Tuning a minibinder against a YqgE/AlgH family protein

The target is a bacterial protein of the YqgE/AlgH family. The site considered here is made of beta strands, neighboring loops and a short stretch of helix.

Target sequence: MRASSSETSSGSDSLAGSLLLAHPSLKEATFRRTAILLSNHDAEGAMGVVLNRPMRRVLSELGGDFALGPLAKVPLFCGGPVEPRQLLLCAWRPHTDQDGFKLFFGVSPEKATELVGEADVHLRAFLGYAGWTGGQLESELARETWVVSDLVPDLLTQTADEGLWRHVLGGIDPHWKLMAGEPDEPSRN

Starting minibinder, 85 residues: GPPKYLRLIIEGSNGVEIEHEYDANAQLTPKRDKDGDPVLVVSDKDGNVLRSFVIDDLVLAVKVSYPGEEPVNILDYIQEEVRKL

Here is the predicted structure of the unmutated complex.
């Protein structure tokens, strides 16, 4: 009798640096049609920012140290429902000598000031973040609430709204591109 | 003025590198989490946990850069210390 020693993965891999895309069936208003960049994922939970909920405002509108200065025109995004007044400065830079990106997640204003002057850097300010307690993200993945994706090369050149979600989701499966294009139910608008 | 932060840089096999900044007095401790996975725990100077990072097979490097110093890859150190646990 041949014994199968199937190699069972012990524990789940971390999803830090991946995108979570809301499944098209997710109708809950806080997260429907969102693309979330995860900064951290471990046994205690996960954290990320919603990339595609622009506030159509800039950092100077928060006043204080940001009213005048090099960060004044940094665009504001709603990063998620947790700590909605907490500011997180994040940046993205493509690697010059290889595929991929360098992500700056939650940098100091001093570091952000260095980055904002660089031509190939995209800097965004997030108010609030998305958070999961231990086991919560894994449970939601098991229920297919989220579709996991690697970062796409053109992430930074897409629109910063639901178009980003449609773009990334459609690149995974053409069926989801059709579902992602469906309008909201009219009776709910 | 001189840098006040250590930089923690985690490089993944997917070509994504994530940089985090912590107070230069933060402590970095290799451990196993409750699932037995190797993790790097970041704590403040008083021992309060700030963050933990799973160091799985997709992680290619974990670099630490203290103020005024070149980055040092500590992945092998983390793996060796976890092996002792």

All structures and binding effects here come from computed models, and none is measured. Each mutant is compared with the parent sequence, meaning the best design so far. Residues belong to the binder unless marked as the target's.

1. Q: The starting design has no reliable binding pose, so the contacts of strand residues V16 and R51 are unknown. What would you expect V16M with R51N to do to binding? A: Probably weaken it. The mutant also lacks a reliable pose, so contacts cannot explain the result.

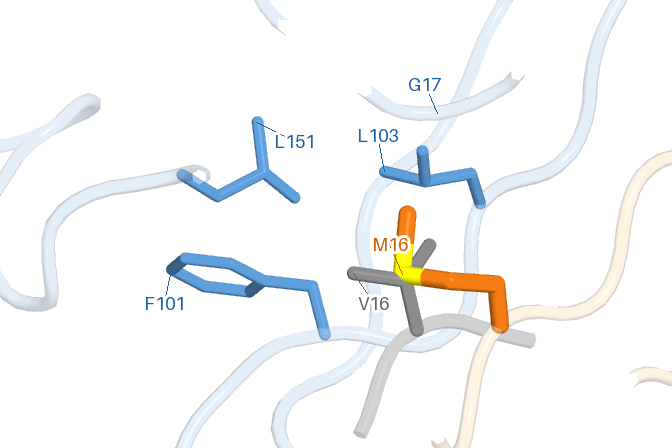
V16M beside target F101, L103 and L151, with the old side chain gray, the new one orange and target residues blue. Here and below, any dashes link polar atoms that lie close in one sampled model; the description keeps to bonds found in a majority of the models.

2. Q: Loop residue D35 and strand residue V54 likewise have no known partners. If I introduce D35N and V54A, does binding go down? A: No, predicted binding rises sharply, and this becomes the parent sequence. A defined pose appears, with N35 grazing target A43 and A54 resting against target D42. Removing a negative charge and trimming a side chain may both suit this acidic patch, but their effects cannot be separated.

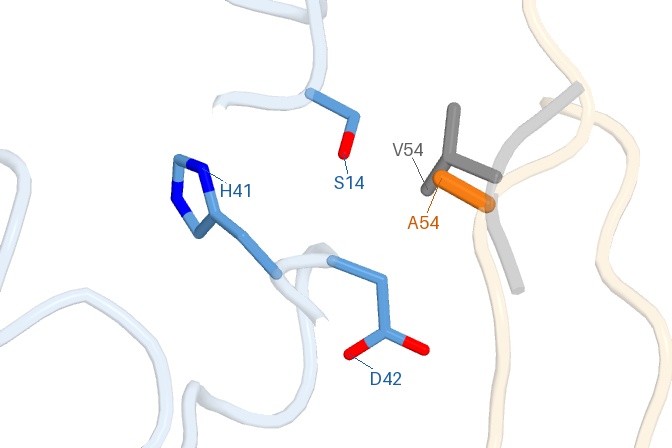
V54A with target S14, H41 and D42.

3. Q: On strand 2, E19 forms a salt bridge with target K102, lies against target F104 and pairs its backbone with target L103 and F105. Loop residue D56 hydrogen-bonds to the backbone of target S14, near target D13. How does predicted affinity change with E19D and D56E? A: It falls steeply, and the pose becomes uncertain. Both mutations preserve charge, so side-chain reach probably matters at one or both positions.

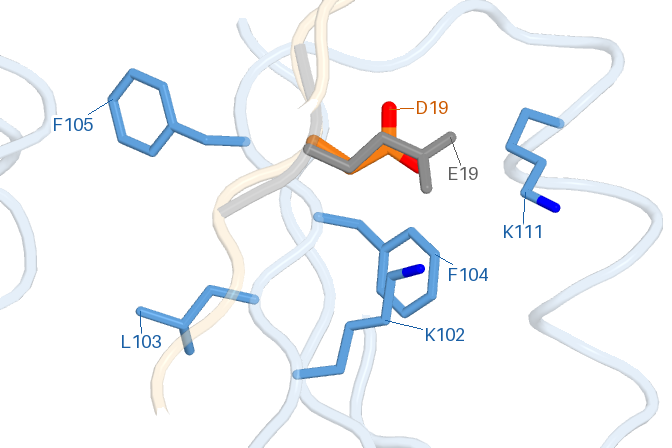
E19D with target K102, F104 and K111.

4. Q: I18, on strand 2, nestles against target A16 and L103, while D56 sits near the like-charged target D13. Would I18M with D56Q hurt the binder's grip? A: Yes, it is predicted to weaken binding. M18 keeps those partners and adds target S39, and Q56 keeps the bond to target S14 without the repulsion. These contacts do not explain the loss.

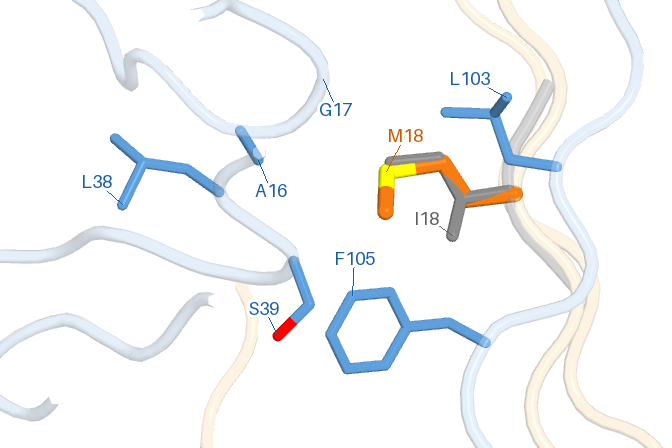
I18M with target A16, S39 and L103.

5. Q: D33, on strand 3, leans on target A43. Can you tell whether D33S damages the interface? A: Predicted binding holds, and the parent sequence stays. S33 only brushes target A43, while K34 shifts from target A43 to target E44, perhaps an even trade.

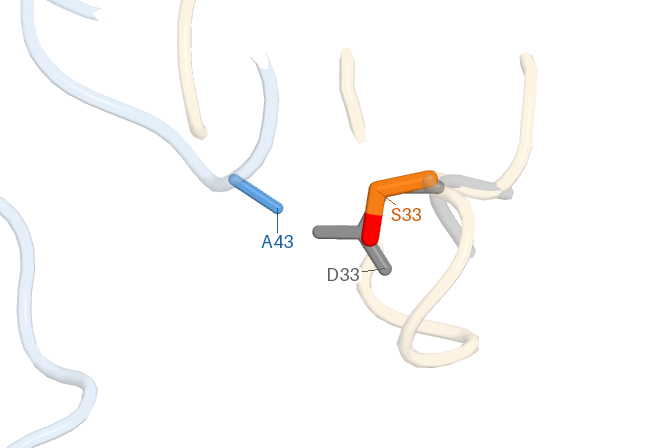
D33S beside target A43.

6. Q: D33 touches target A43, and V39, on strand 4, touches target D42. What would you expect from D33S together with V39I? A: Predicted binding strengthens, and both mutations are carried forward. S33 meets target E44 and I39 stays against target D42, while K34, N35 and F53 gain contacts along the same stretch. Since D33S alone changes little, the larger isoleucine probably improves the fit, by itself or together with the serine.

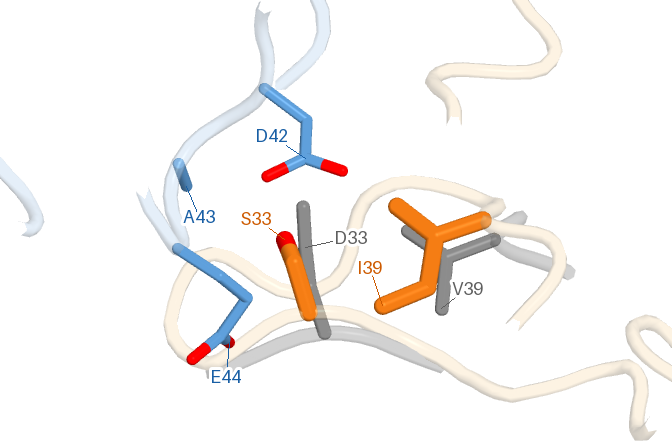
D33S and V39I with target D42, A43 and E44.

7. Q: Loop residue N14 lightly contacts target A16 and G17. If I introduce N14E, does binding go down? A: Yes, predicted binding drops. E14 lies by target D99 and G100 instead, and V16 and A54 lose their packing. Repulsion from target D99 may unsettle the interface.

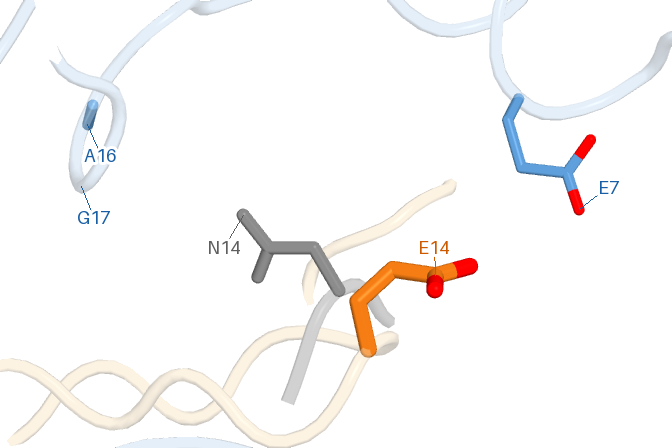
N14E with target E7, A16 and G17.

8. Q: R51, on strand 5, lies across target N40 and M47. How does predicted affinity respond to R51L? A: It holds steady, and the mutation is not kept. Leucine touches the same residues, suggesting that packing matters more here than charge.

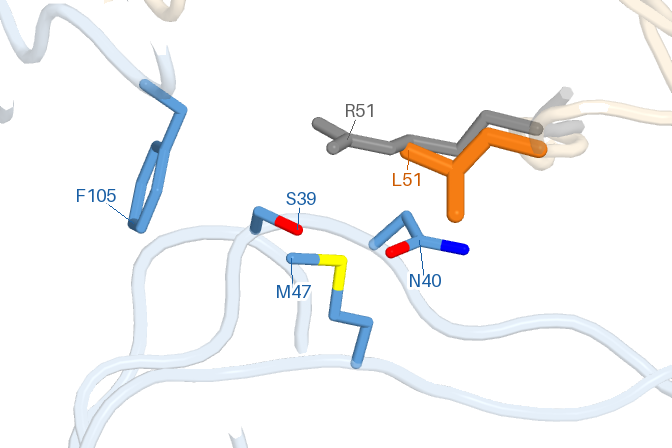
R51L with target N40 and M47.

9. Q: Y5, on strand 1, rests on target S108, and R51 on target N40 and M47. Would Y5N with R51H hurt the grip? A: No, modelled binding is about the same, and the parent sequence stays. N5 only skims target S108, as H51 does target M47, so close packing at these positions seems dispensable.

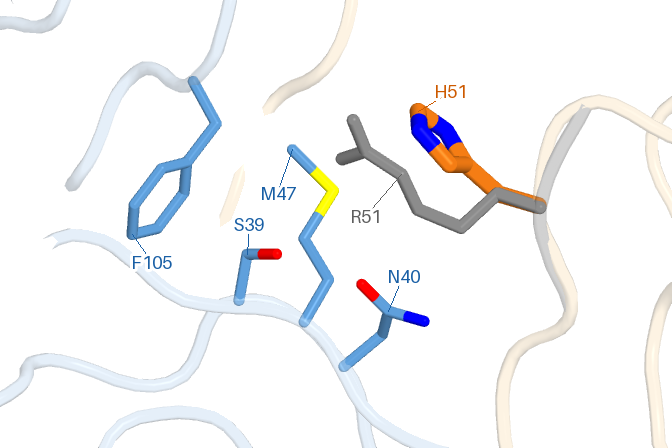
R51H with target N40 and M47.

10. Q: S33 contacts target E44, while loop residue V72 has no lasting partner on the target. Do S33D and V72E damage the interface? A: Yes, predicted binding suffers. D33 returns to target A43, N35 loses its contact there, and E72 stays out of the interface. Added negative charge may be unwelcome near the acidic patch, but position 33 alone makes little difference in mutant 5, so an indirect effect of V72E is also possible.

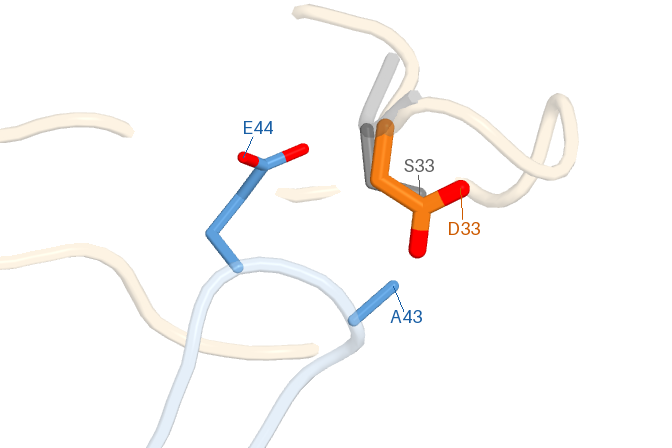
S33D with target A43 and E44.

11. Q: R7, on strand 1, sits close to target K102 and K111. What would you expect R7Y to do to binding, if anything? A: It is predicted to strengthen it, and Y7 joins the parent sequence. Tyrosine settles against target K111, K4 gains a salt bridge with target E110, and E21 shifts its packing from target K111 to target S108. The neutral ring probably relieves repulsion between positive charges while offering the lysine a surface to lie on.

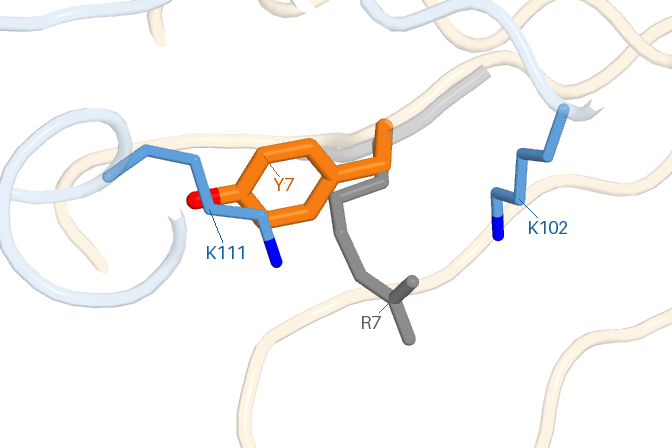
R7Y with target K102 and K111.

12. Q: R51 touches target N40 and M47, and its neighbor S52 hydrogen-bonds to target N40 and D42. If I introduce R51S and S52T, does binding go down? A: Yes, it drops in the prediction. S51 loses steady contact, and T52 trades the hydrogen bonds for packing against target E44. Position 51 tolerates other changes, which points toward S52T, though serine may also be too short at 51.

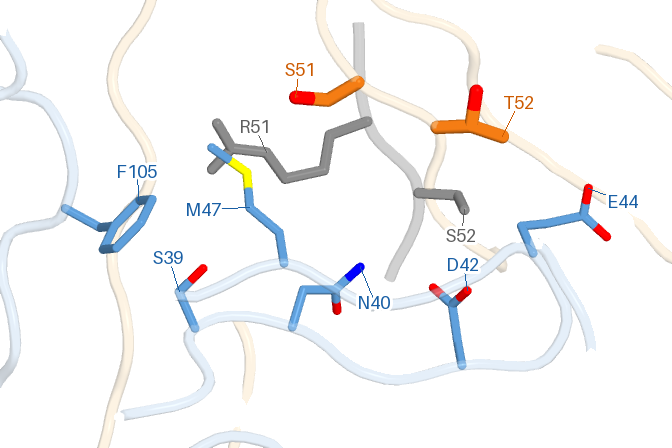
R51S and S52T with target N40, D42, E44 and M47.

13. Q: On strand 2, G15 makes backbone hydrogen bonds with target H95 and F101, and E19 now forms salt bridges with target K102 and K111. What happens to predicted affinity with G15L and E19Q? A: It falls a long way. L15 loses the pairing with target F101, and Q19 keeps its backbone bonds but not the salt bridges. Added bulk at 15, lost charge at 19 or both could be responsible.

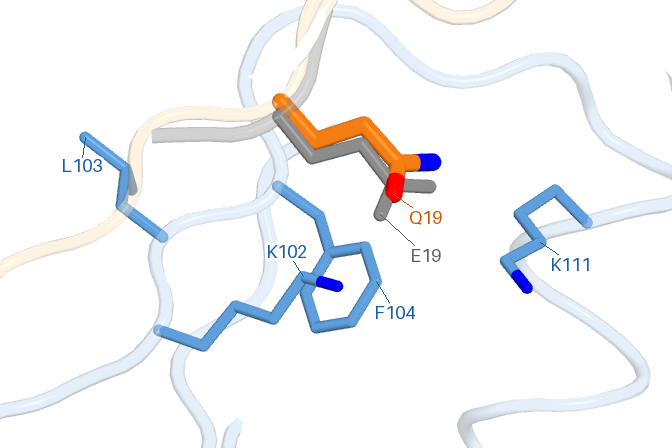
E19Q with target K102, F104 and K111.

14. Q: F53, on strand 5, presses against target N40 and makes a backbone hydrogen bond to target D42. Would F53N hurt the grip? A: No, binding is expected to hold, and the parent sequence is unchanged. N53 keeps the backbone bond, while R51 gains a hydrogen bond to target N40 and leaves target M47. The ring appears to be replaceable.

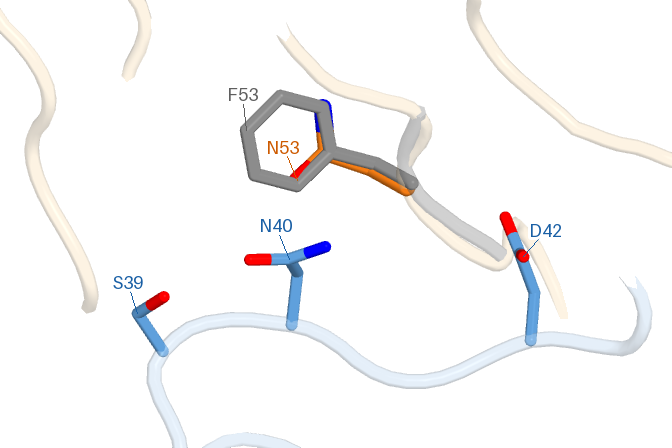
F53N with target S39, N40 and D42.

15. Q: I18 sits against target A16 and L103, and S33 now just grazes target A43 and E44. Can you tell whether I18Y with S33R damages the interface? A: Yes, predicted binding suffers badly, and no reliable pose remains. Tyrosine may be too large for the space at 18, although the arginine could also be to blame.

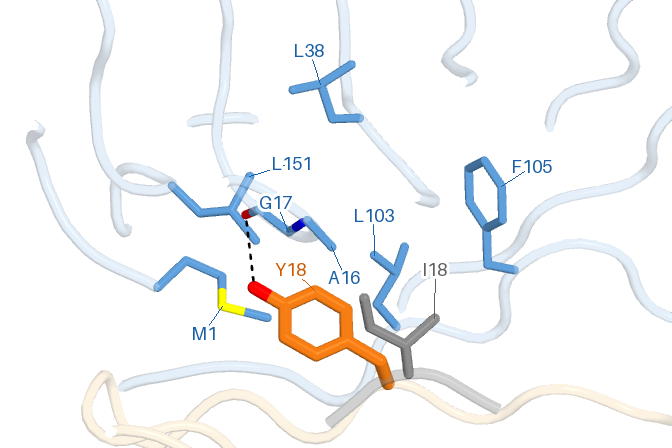
I18Y with target A16, L38, L103 and F105.

16. Q: E19 bridges to target K102 and K111 and lies against target F104. What would you expect E19Y alone to do? A: Predicted binding weakens greatly. Y19 keeps the packing and backbone pairing and hydrogen-bonds to target K102, but the salt bridges disappear, as does that of K4. New contacts at S13 and N14 do not compensate, suggesting that negative charge at 19 is important.

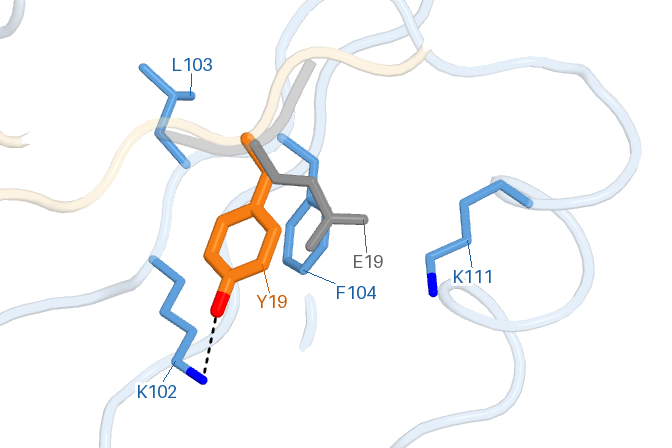
E19Y with target K102, F104 and K111.

17. Q: G15 makes backbone bonds with target H95 and F101, as loop residue K34 does with target E44. If I introduce G15Y and K34H, does binding go down? A: Yes, predicted binding drops. H34 adds contacts with target A43 and E44, but Y15 loses the pairing with target F101. Leucine at 15 loses it too, so the pairing may depend on glycine, though neither mutation is tested alone.

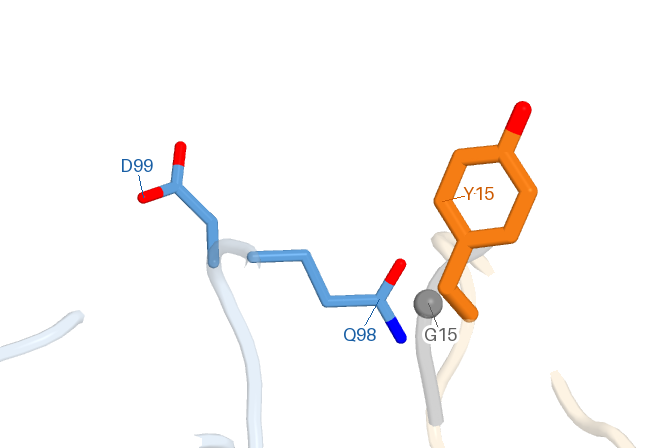
G15Y with target Q98 and D99.

The best design overall is mutant 11, which carries R7Y, D33S, D35N, V39I and V54A and is predicted to bind far better than the start.

Final sequence: GPPKYLYLIIEGSNGVEIEHEYDANAQLTPKRSKNGDPILVVSDKDGNVLRSFAIDDLVLAVKVSYPGEEPVNILDYIQEEVRKL

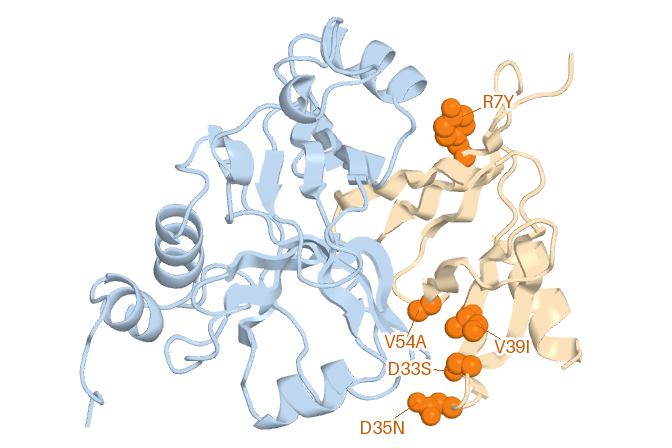
The final complex, with the target pale blue, the binder pale orange and side chains that differ from the start as orange spheres.

The predictions favor a binder whose strand 2 pairs, through the backbones of G15, E17 and E19, with target F101, L103 and F105. Glutamates at 17 and 19 complement the target's lysines, with the clearest evidence at 19, and tyrosine suits that positive patch better than arginine at 7. Glycine at 15 and isoleucine at 18 look worth keeping, although both are changed only alongside other mutations.

Along target N40 to E44, the predictions favor neutral polar residues at 33 and 35, isoleucine at 39, a hydrogen-bonding serine at 52 and a small alanine at 54, all inferred from paired mutations. Positions 5, 51 and 53 allow some variety. The models argue against glutamate at 14, bulky side chains at 15 or 18, and shortening or neutralizing E19.